# Shaping a minibinder against ribonuclease VapC

An isoleucine on a helix of the Sphingomonas ribonuclease VapC offers its branched side chain to a 91-residue minibinder. Around it lie small nonpolar residues, polar loops and several arginines.

Target sequence: MILLDTHVVIWAVIADPHLGEQARAAIRQDRDRRISAMVAWEVAMLARKRRLAFSIPVETWLDRAMIALEARDVPVSREIAQEAGGLPDDVHGDPGDRIMVATARQTGAMLITADRKILAYAAAGHLNAIDARA

Starting binder: QEPLEAEPEPEGDGFKHRLRVGKDELTVTLTLDEEGRPHVKPDPEELSPEQKKIFRRYKELVRDLFPDAPVTFEGGDEEEEEEERRRRRRQ

Predicted starting complex, target first:
């Protein structure tokens, strides 16, 4: 089971070379691909801020992304939200980062991310993660 | 091996990648259809030997990310497109 963060979803869908070979191999090898509902929020925000520009509605792009990646949506449950608020030790991150970490912990998924704070938190033993750029 | 660099930007209902390896450059457009199938089109349609090398590296990246989806490559190398169709039929 792998969990894809927002940048990884975007990089995979647009076939961006910034997605590293180890991350691509992990995506190819694991057919149980999960995408948090938080990704939809972040993509909508990037589109609103014109950091992503689509000629199609964001909802349509997200639907196509889920199909292309053969991924399943993971809702932000009350249990995930509670764990995100109460994560152990000194995790530094906004609510989105904390929800992503809590989702990976609750599902037991390997998180694919380029976020250095999350990768440091994983190296400290708090979740399993792969560097999306490696 | 020199890194494959890219500068992506939205183009219509897809993305245009300005791909670069050293001093050599190739622009490609990638789109996803409603079935999530990638369609890749180089610009220009006729490629130099150096541009063909860039395109082959990009094709491998696309195939890594979409291993089970039929990938459409318009223009470029027709022999490689036919070989890909044969490979899919064997699966």
């Amino acid at each position: 089971m792998i969990l894809l963060d927002t940048h990884v979803v975007i990089w995979a869908v647009i076939a961006d070379p910034h997605l590293g070979e180890q991350a691509r191999a992990a995506i190819r090898q694991d057919r149980d691909r999960r995408i948090s509902a938080m990704v939809a929020w972040e993509v909508a925000m990037l589109a609103r801020k014109r950091r992503l520009a689509f000629s199609i509605p964001v909802e349509t792009w997200l639907d196509r992304a889920m199909i292309a990646l053969e991924a399943r949506d993971v809702p932000v449950s009350r249990e995930i939200a509670q764990e995100a608020g109460g994560l152990p030790d000194d995790v530094h991150g906004d609510p989105g980062d904390r929800i992503m970490v809590a989702t990976a912990r609750q599902t037991g998924a390997m998180l694919i991310t380029a976020d250095r704070k999350i990768l440091a938190y994983a190296a400290a033993g708090h979740l399993n993660a792969i560097d999306a750029r490696a | 091996q020199e890194p494959l660099e890219a500068e992506p930007e939205p183009e219509g209902d897809g993305f245009k990648h300005r791909l670069r390896v050293g001093k050599d450059e190739l622009t490609v457009t990638l789109t996803l259809d409603e079935e999530g199938r990638p369609h890749v089109k180089p610009d220009p349609e006729e490629l130099s030997p150096e541009q063909k090398k860039i395109f082959r590296r990009y094709k491998e990246l696309v195939r890594d990310l979409f291993p089970d989806a039929p990938v459409t490559f318009e223009g470029g190398d027709e022999e490689e497109e036919e070989e890909e169709r044969r490979r899919r039929r064997r699966q």

All structures and outcomes here come from computation, not experiment. Each mutant is made from the best binder so far, called the template, and compared with it. Mutations always refer to the binder.

## Mutant 1

With D13G+Y58F, does the binder become less sticky toward the target?

Prediction: Yes, less sticky. In the template, loop residue D13 hydrogen-bonds through the backbone to target S55, and helix residue Y58 rests on target A15. The mutant has no reliable pose. Glycine may loosen the loop, or the tyrosine hydroxyl may be missed.

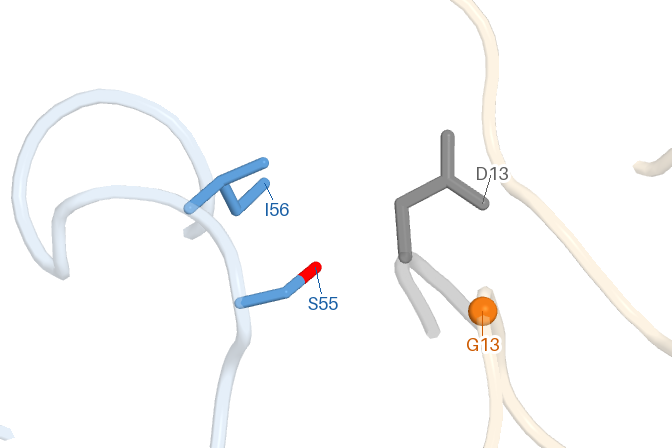
D13G, laid onto the template's pose near target S55 and I56, with the old side chain gray, the new residue orange and target residues blue. In every panel, a dashed line is a polar contact in that particular model; the description keeps to bonds found in a majority of the models.

## Mutant 2

Any binding penalty from H17F+L30F?

Prediction: None, and no real bonus either, so the template stays. On strand 2, F17 gives up histidine's hydrogen bond to the backbone of target I14 and only grazes that residue. On strand 3, F30 adds target V13 to leucine's contact with I14. Loss and gain may cancel.

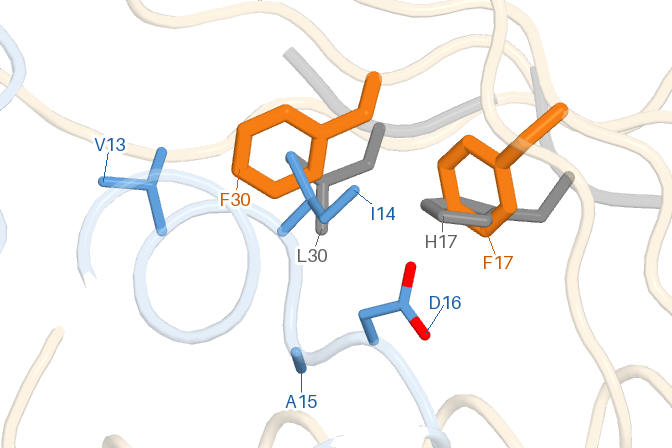
H17F and L30F beside target V13, I14, A15 and D16.

## Mutant 3

What does L30V+L32F do to the binder's affinity for the target?

Prediction: Lowers it. These strand 3 leucines cover target I14 and V13 respectively, and L32 makes a backbone hydrogen bond to target R64. The mutant cannot be placed with confidence. Valine may fall short, or phenylalanine may crowd the site.

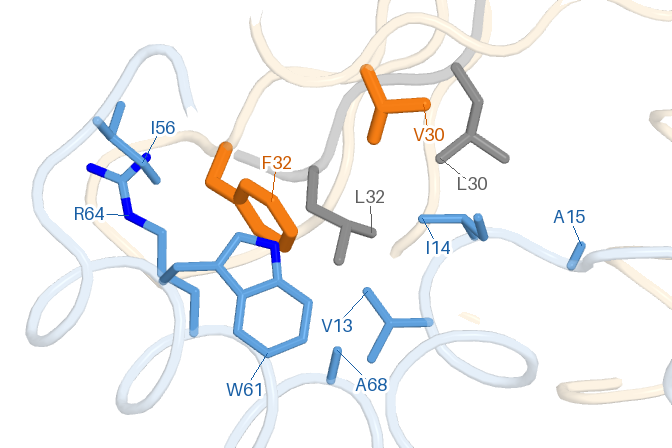
L30V and L32F with target residues including V13, I14 and R64.

## Mutant 4

True or false: L4F+E35Q would outperform the template in binding.

Prediction: False, it would underperform. Both positions are in loops, where the template's L4 leans on target P17 and E35 brushes target I67. The mutant's pose is uncertain, and those contacts do not explain the decline.

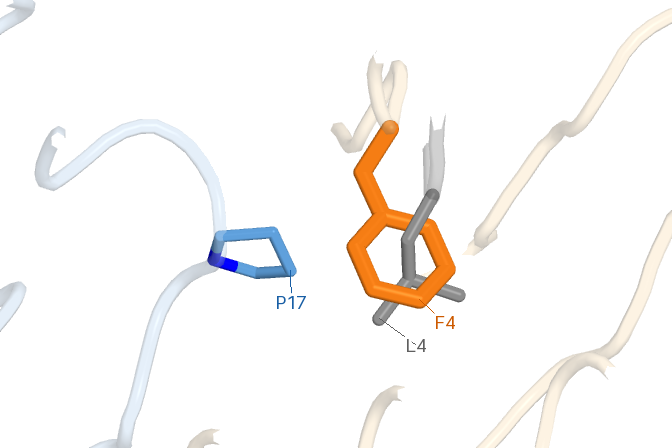
L4F beside target P17.

## Mutant 5

Does L30E+Y58F make the binder less sticky?

Prediction: Yes, it does. No dependable pose emerges. Glutamate would put a charge where leucine meets nonpolar target I14, a plausible cost. However, Y58F, facing target A15, also appears in mutant 1 and may contribute.

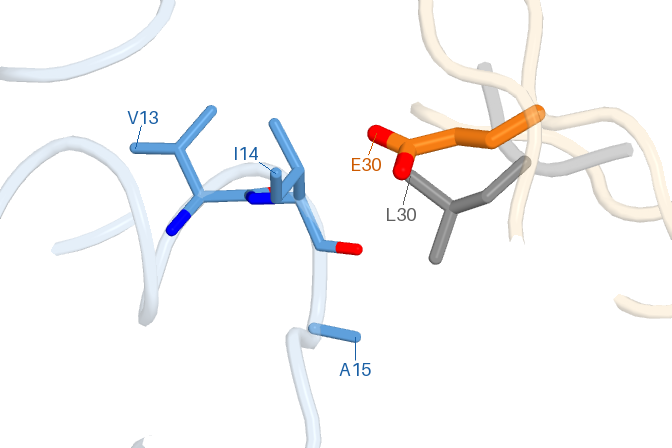
L30E, laid onto the template's pose near target V13, I14 and A15.

## Mutant 6

Is there a binding penalty from L30W+L32W?

Prediction: Yes, a penalty. Two tryptophans replace the leucines over target I14 and V13, and the docking becomes uncertain. The pair may be too bulky for this stretch of strand.

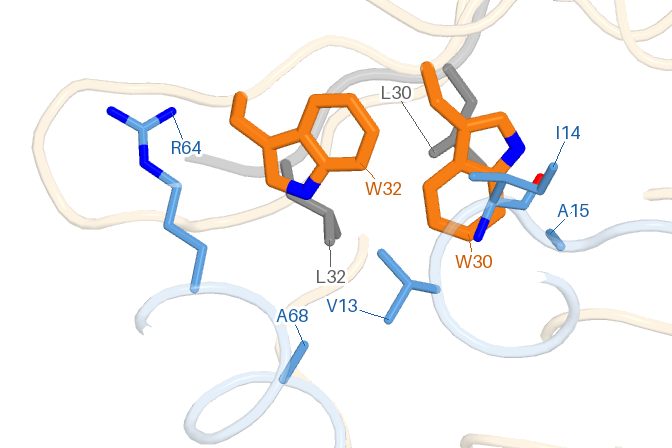
L30W and L32W, laid onto the template's pose near target V13, I14 and R64.

## Mutant 7

How does D13G+L61M affect affinity?

Prediction: It falls. The template's helix residue L61 lies against target A15 and P17, but the mutant has no trustworthy pose. Flexible methionine may fit less snugly, or D13G, shared with mutant 1, may unsettle the loop at target S55.

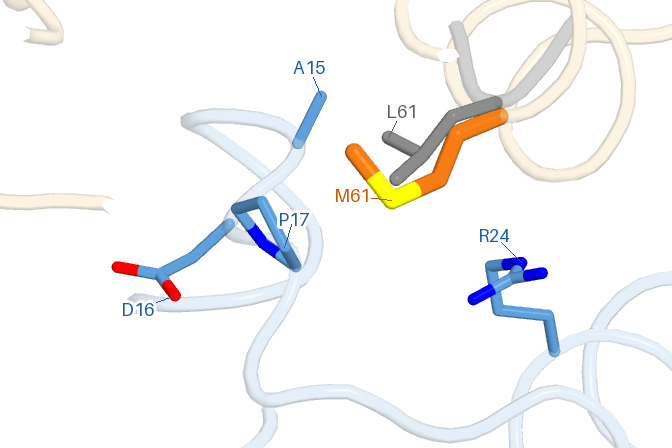
L61M near target A15, D16, P17 and R24.

## Mutant 8

True or false: A6S+L30F would bind better than the template.

Prediction: True, and it becomes the template. On strand 1, S6 keeps alanine's contact with target P17, while F30 spans target I14 and A15. Binder Y58 gains a hydrogen bond to the A15 backbone, although binder D13 loses its bond to target S55. The ring's broader coverage may help, but serine's share cannot be separated.

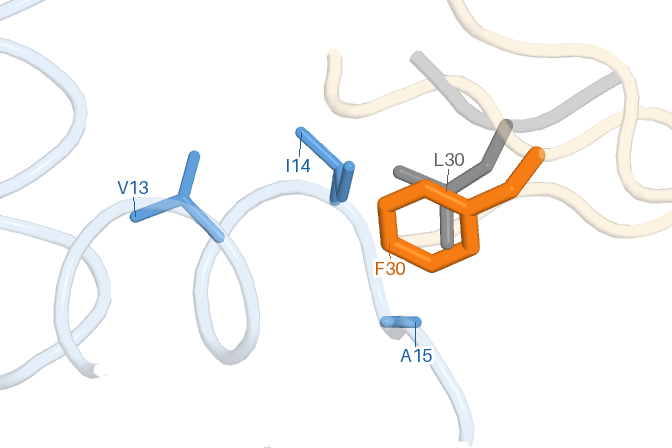
L30F against target V13, I14 and A15.

## Mutant 9

With F30L+D68E, is the binder less sticky?

Prediction: Yes, less sticky. L30 touches target I14 but no longer A15, and binder Y58 loses its hydrogen bond there. In the loop, E68 preserves the salt bridge to target R31, which suggests that losing the ring is the likelier cost.

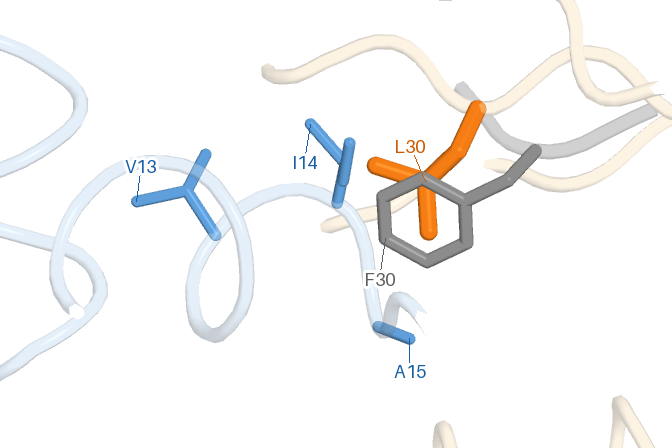
F30L beside target V13, I14 and A15.

## Mutant 10

Does D64E+A69R carry a binding penalty?

Prediction: No, it brings a bonus, and both mutations are kept. On the helix, E64 retains salt bridges to target R24 and R28 and now also packs against R28. Loop residue R69 reaches target I67 and A68, where alanine had no stable contact. Either longer side chain could account for the gain.

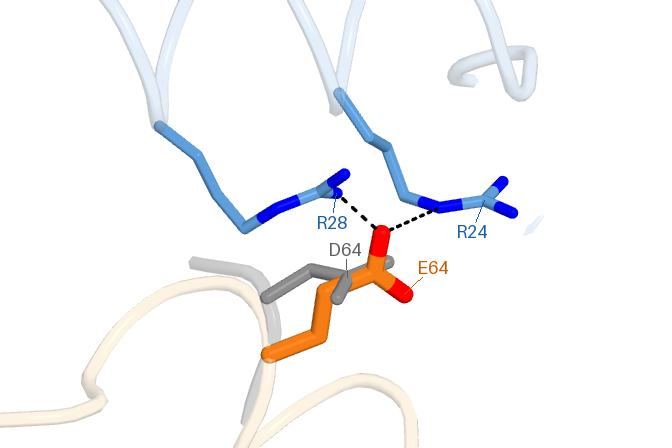
D64E facing target R24 and R28.

## Mutant 11

What does R18Y+G36L do to affinity?

Prediction: Raises it, giving a new template. Position 18, on strand 2, has no lasting target contact as either residue. On strand 4, L36 settles against target R64, I67 and A68, which glycine only skims, and binder D33 gains a backbone hydrogen bond to R64. Filling this space is the likelier benefit, though tyrosine could act indirectly.

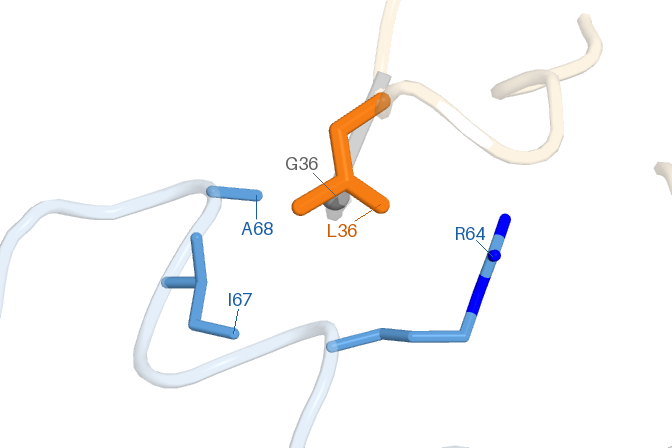
G36L against target R64, I67 and A68.

## Mutant 12

True or false: H17L+D68N would outperform the template.

Prediction: False, it would bind less well. L17 still touches target I14 and D16 but cannot donate histidine's hydrogen bond to the I14 backbone. Neutral N68 loses the salt bridge to target R31. Either missing polar interaction could matter.

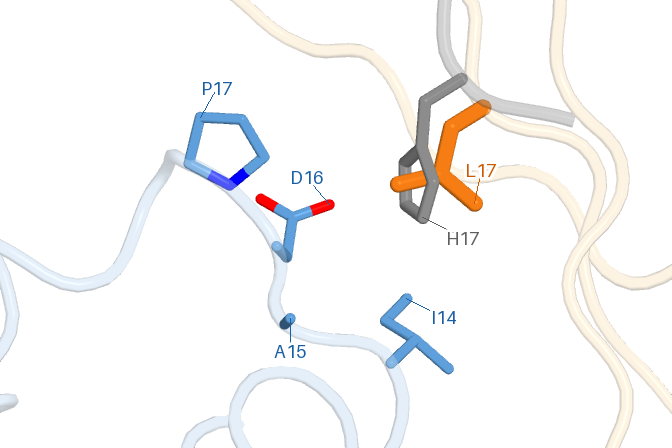
H17L near target I14, A15, D16 and P17.

## Mutant 13

Does the binder become less sticky with P8S+P42S?

Prediction: No, it becomes stickier, and both serines are carried forward. On strand 1, S8 hydrogen-bonds to target D16, which proline hardly reaches. Binder S6 also gains hydrogen bonds to target D16 and H18, so small hydroxyls appear to suit this loop. Position 42, on strand 4, has no stable target contact before or after, but could affect the fold.

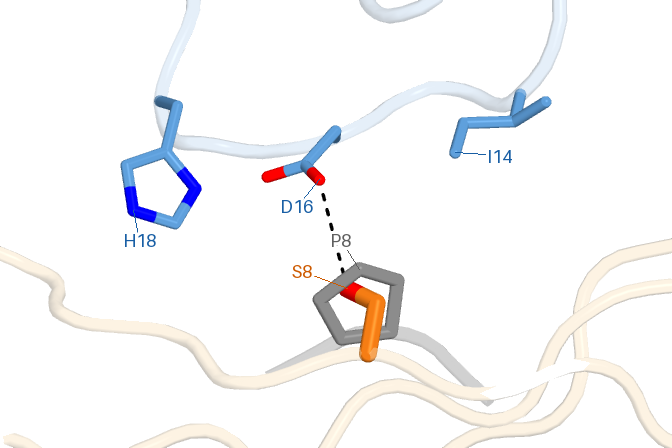
P8S near target I14, D16 and H18.

## Mutant 14

Any binding penalty from P10Y+L65K?

Prediction: Yes, a large one. The template's P10, on strand 1, meets target A53, and its helix residue L65 nestles among target A12, A15 and R24. No convincing pose remains. Lysine would bring positive charge into a largely nonpolar spot beside an arginine, though tyrosine's bulk could also hurt.

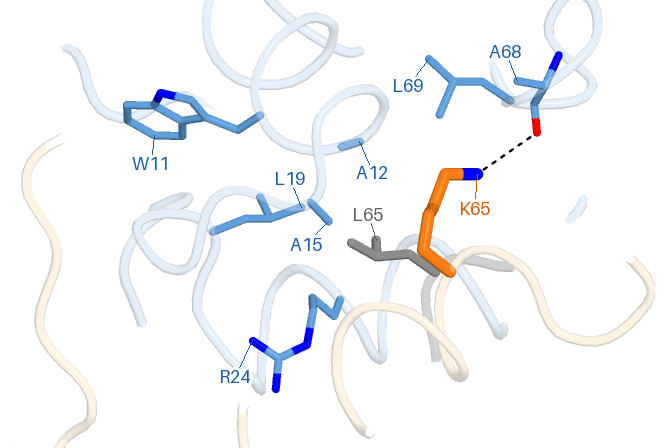
L65K among target residues including A12, A15 and R24.

## Mutant 15

What happens to affinity with E35K+L36G?

Prediction: It drops. K35 only grazes target I67. G36 gives up leucine's packing on target R64, I67 and A68, and binder D33 loses its backbone bond to R64. Together with mutant 11, this supports leucine at 36, although neither mutant changes it alone.

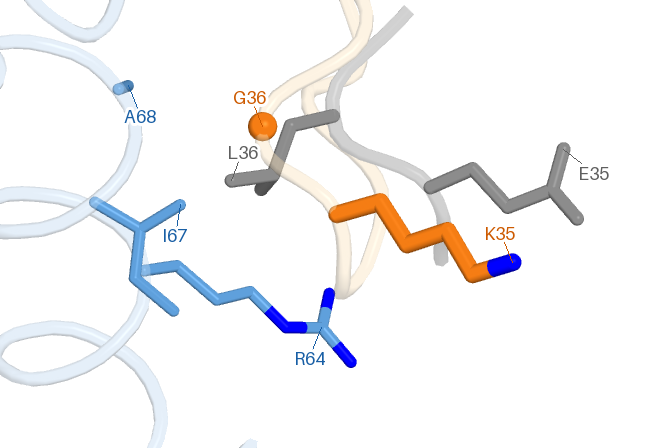
E35K and L36G near target R64, I67 and A68.

## Mutant 16

True or false: F30L+D68W would beat the template at binding.

Prediction: False, it would do far worse. L30 again loses target A15. W68 trades the salt bridge with target R31 for packing on target R33 and E70 and a hydrogen bond to the target A68 backbone. Binder L32 and D33 also lose their backbone bonds to target R64. The new contacts apparently cannot compensate.

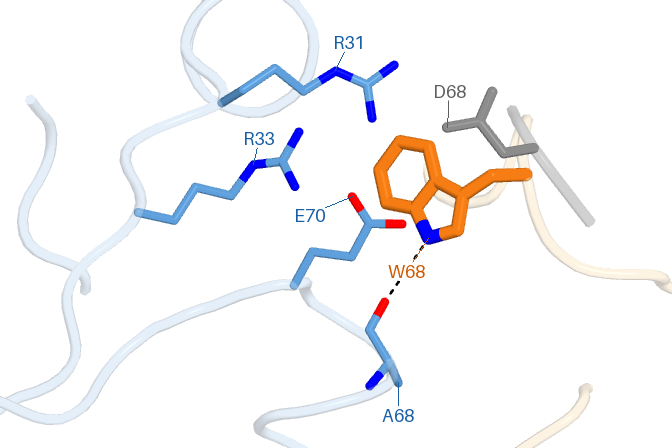
D68W among target R31, R33, A68 and E70.

## Mutant 17

Is the S8D+F66I mutant less sticky than the template?

Prediction: Yes, much less. D8 hydrogen-bonds to target H18, but puts a negative charge beside target D16, serine's former partner. In the loop after the helix, I66 scarcely reaches target V13, on which phenylalanine rests. Repulsion and lost packing may both contribute.

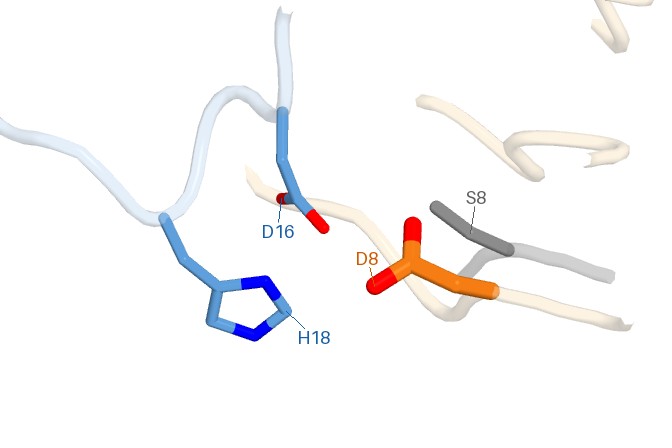
S8D beside target D16 and H18.

## Mutant 18

Would F30W+E64D bring a binding penalty?

Prediction: Yes, a heavy one. W30 covers target V13, I14 and A15 and hydrogen-bonds to the V13 backbone, while D64 forms salt bridges to target R24 and R28. These contacts look favorable and do not explain the result. Binder L32 and D33 lose their backbone bonds to target R64, so the larger ring may displace strand 3.

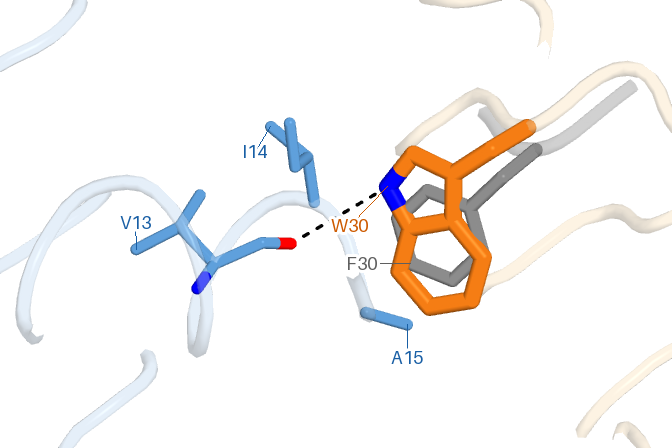
F30W against target V13, I14 and A15.

## Mutant 19

What does S6L+E64D do to affinity?

Prediction: Lowers it sharply. L6 touches target D16 and P17 but loses serine's hydrogen bonds to target D16 and H18, and binder S8 lets go of D16 too. Disrupting this network is a plausible cause. D64 bridges target R24 and R28, yet its presence in mutant 18 also leaves it under suspicion.

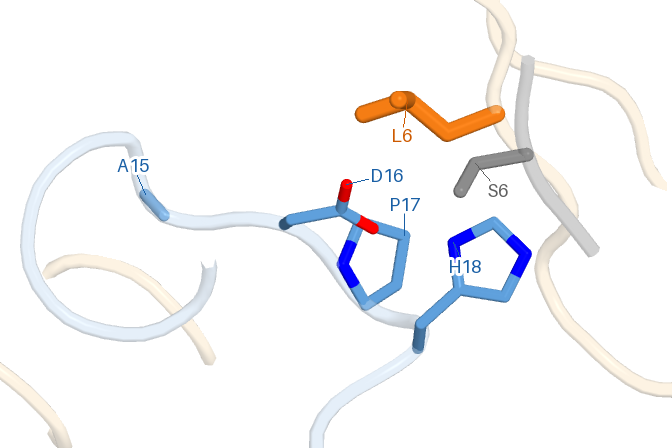
S6L near target A15, D16, P17 and H18.

## What this target wants from a binder

The best design is mutant 13, carrying A6S+P8S+R18Y+L30F+G36L+P42S+D64E+A69R. It has a confidently modelled interface and is predicted to bind far better than the starting binder.

Final binder: QEPLESESEPEGDGFKHYLRVGKDELTVTFTLDEELRPHVKSDPEELSPEQKKIFRRYKELVRELFPDRPVTFEGGDEEEEEEERRRRRRQ

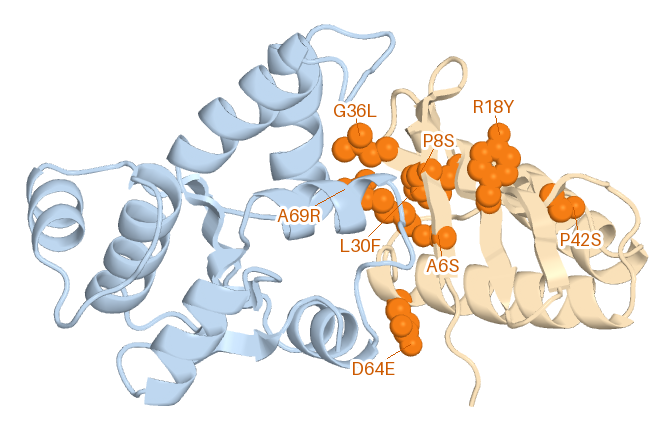
The final complex, with the target pale blue, the binder pale orange and side chains that differ from the start shown as orange spheres.

Every mutant changes two positions, so preferences for single residues are inferences. The predictions favor well-fitted nonpolar cover over target A12 through A15, supplied by binder F15, F30, Y58, L61, L65 and F66. Phenylalanine appears the best size tried at 30. Binder H17 and Y58 add hydrogen bonds to this stretch of backbone, while binder L36 covers a second patch at target R64, I67 and A68.

At the polar edges, the predictions favor serines at binder positions 6 and 8, facing target D16 and H18. They also favor acidic side chains opposite target arginines, with binder E64 meeting R24 and binder D68 meeting R31. Binder Y18, S42 and R69 have no steady target contact in the final model, so their value is unclear.

The predictions discourage charge at binder positions 30 and 65, tryptophan on strand 3, an acid beside target D16, and glycine at binder positions 13 and 36. Extra contacts appear to be a poor trade when they cost the backbone hydrogen bonds from binder L32 and D33 to target R64.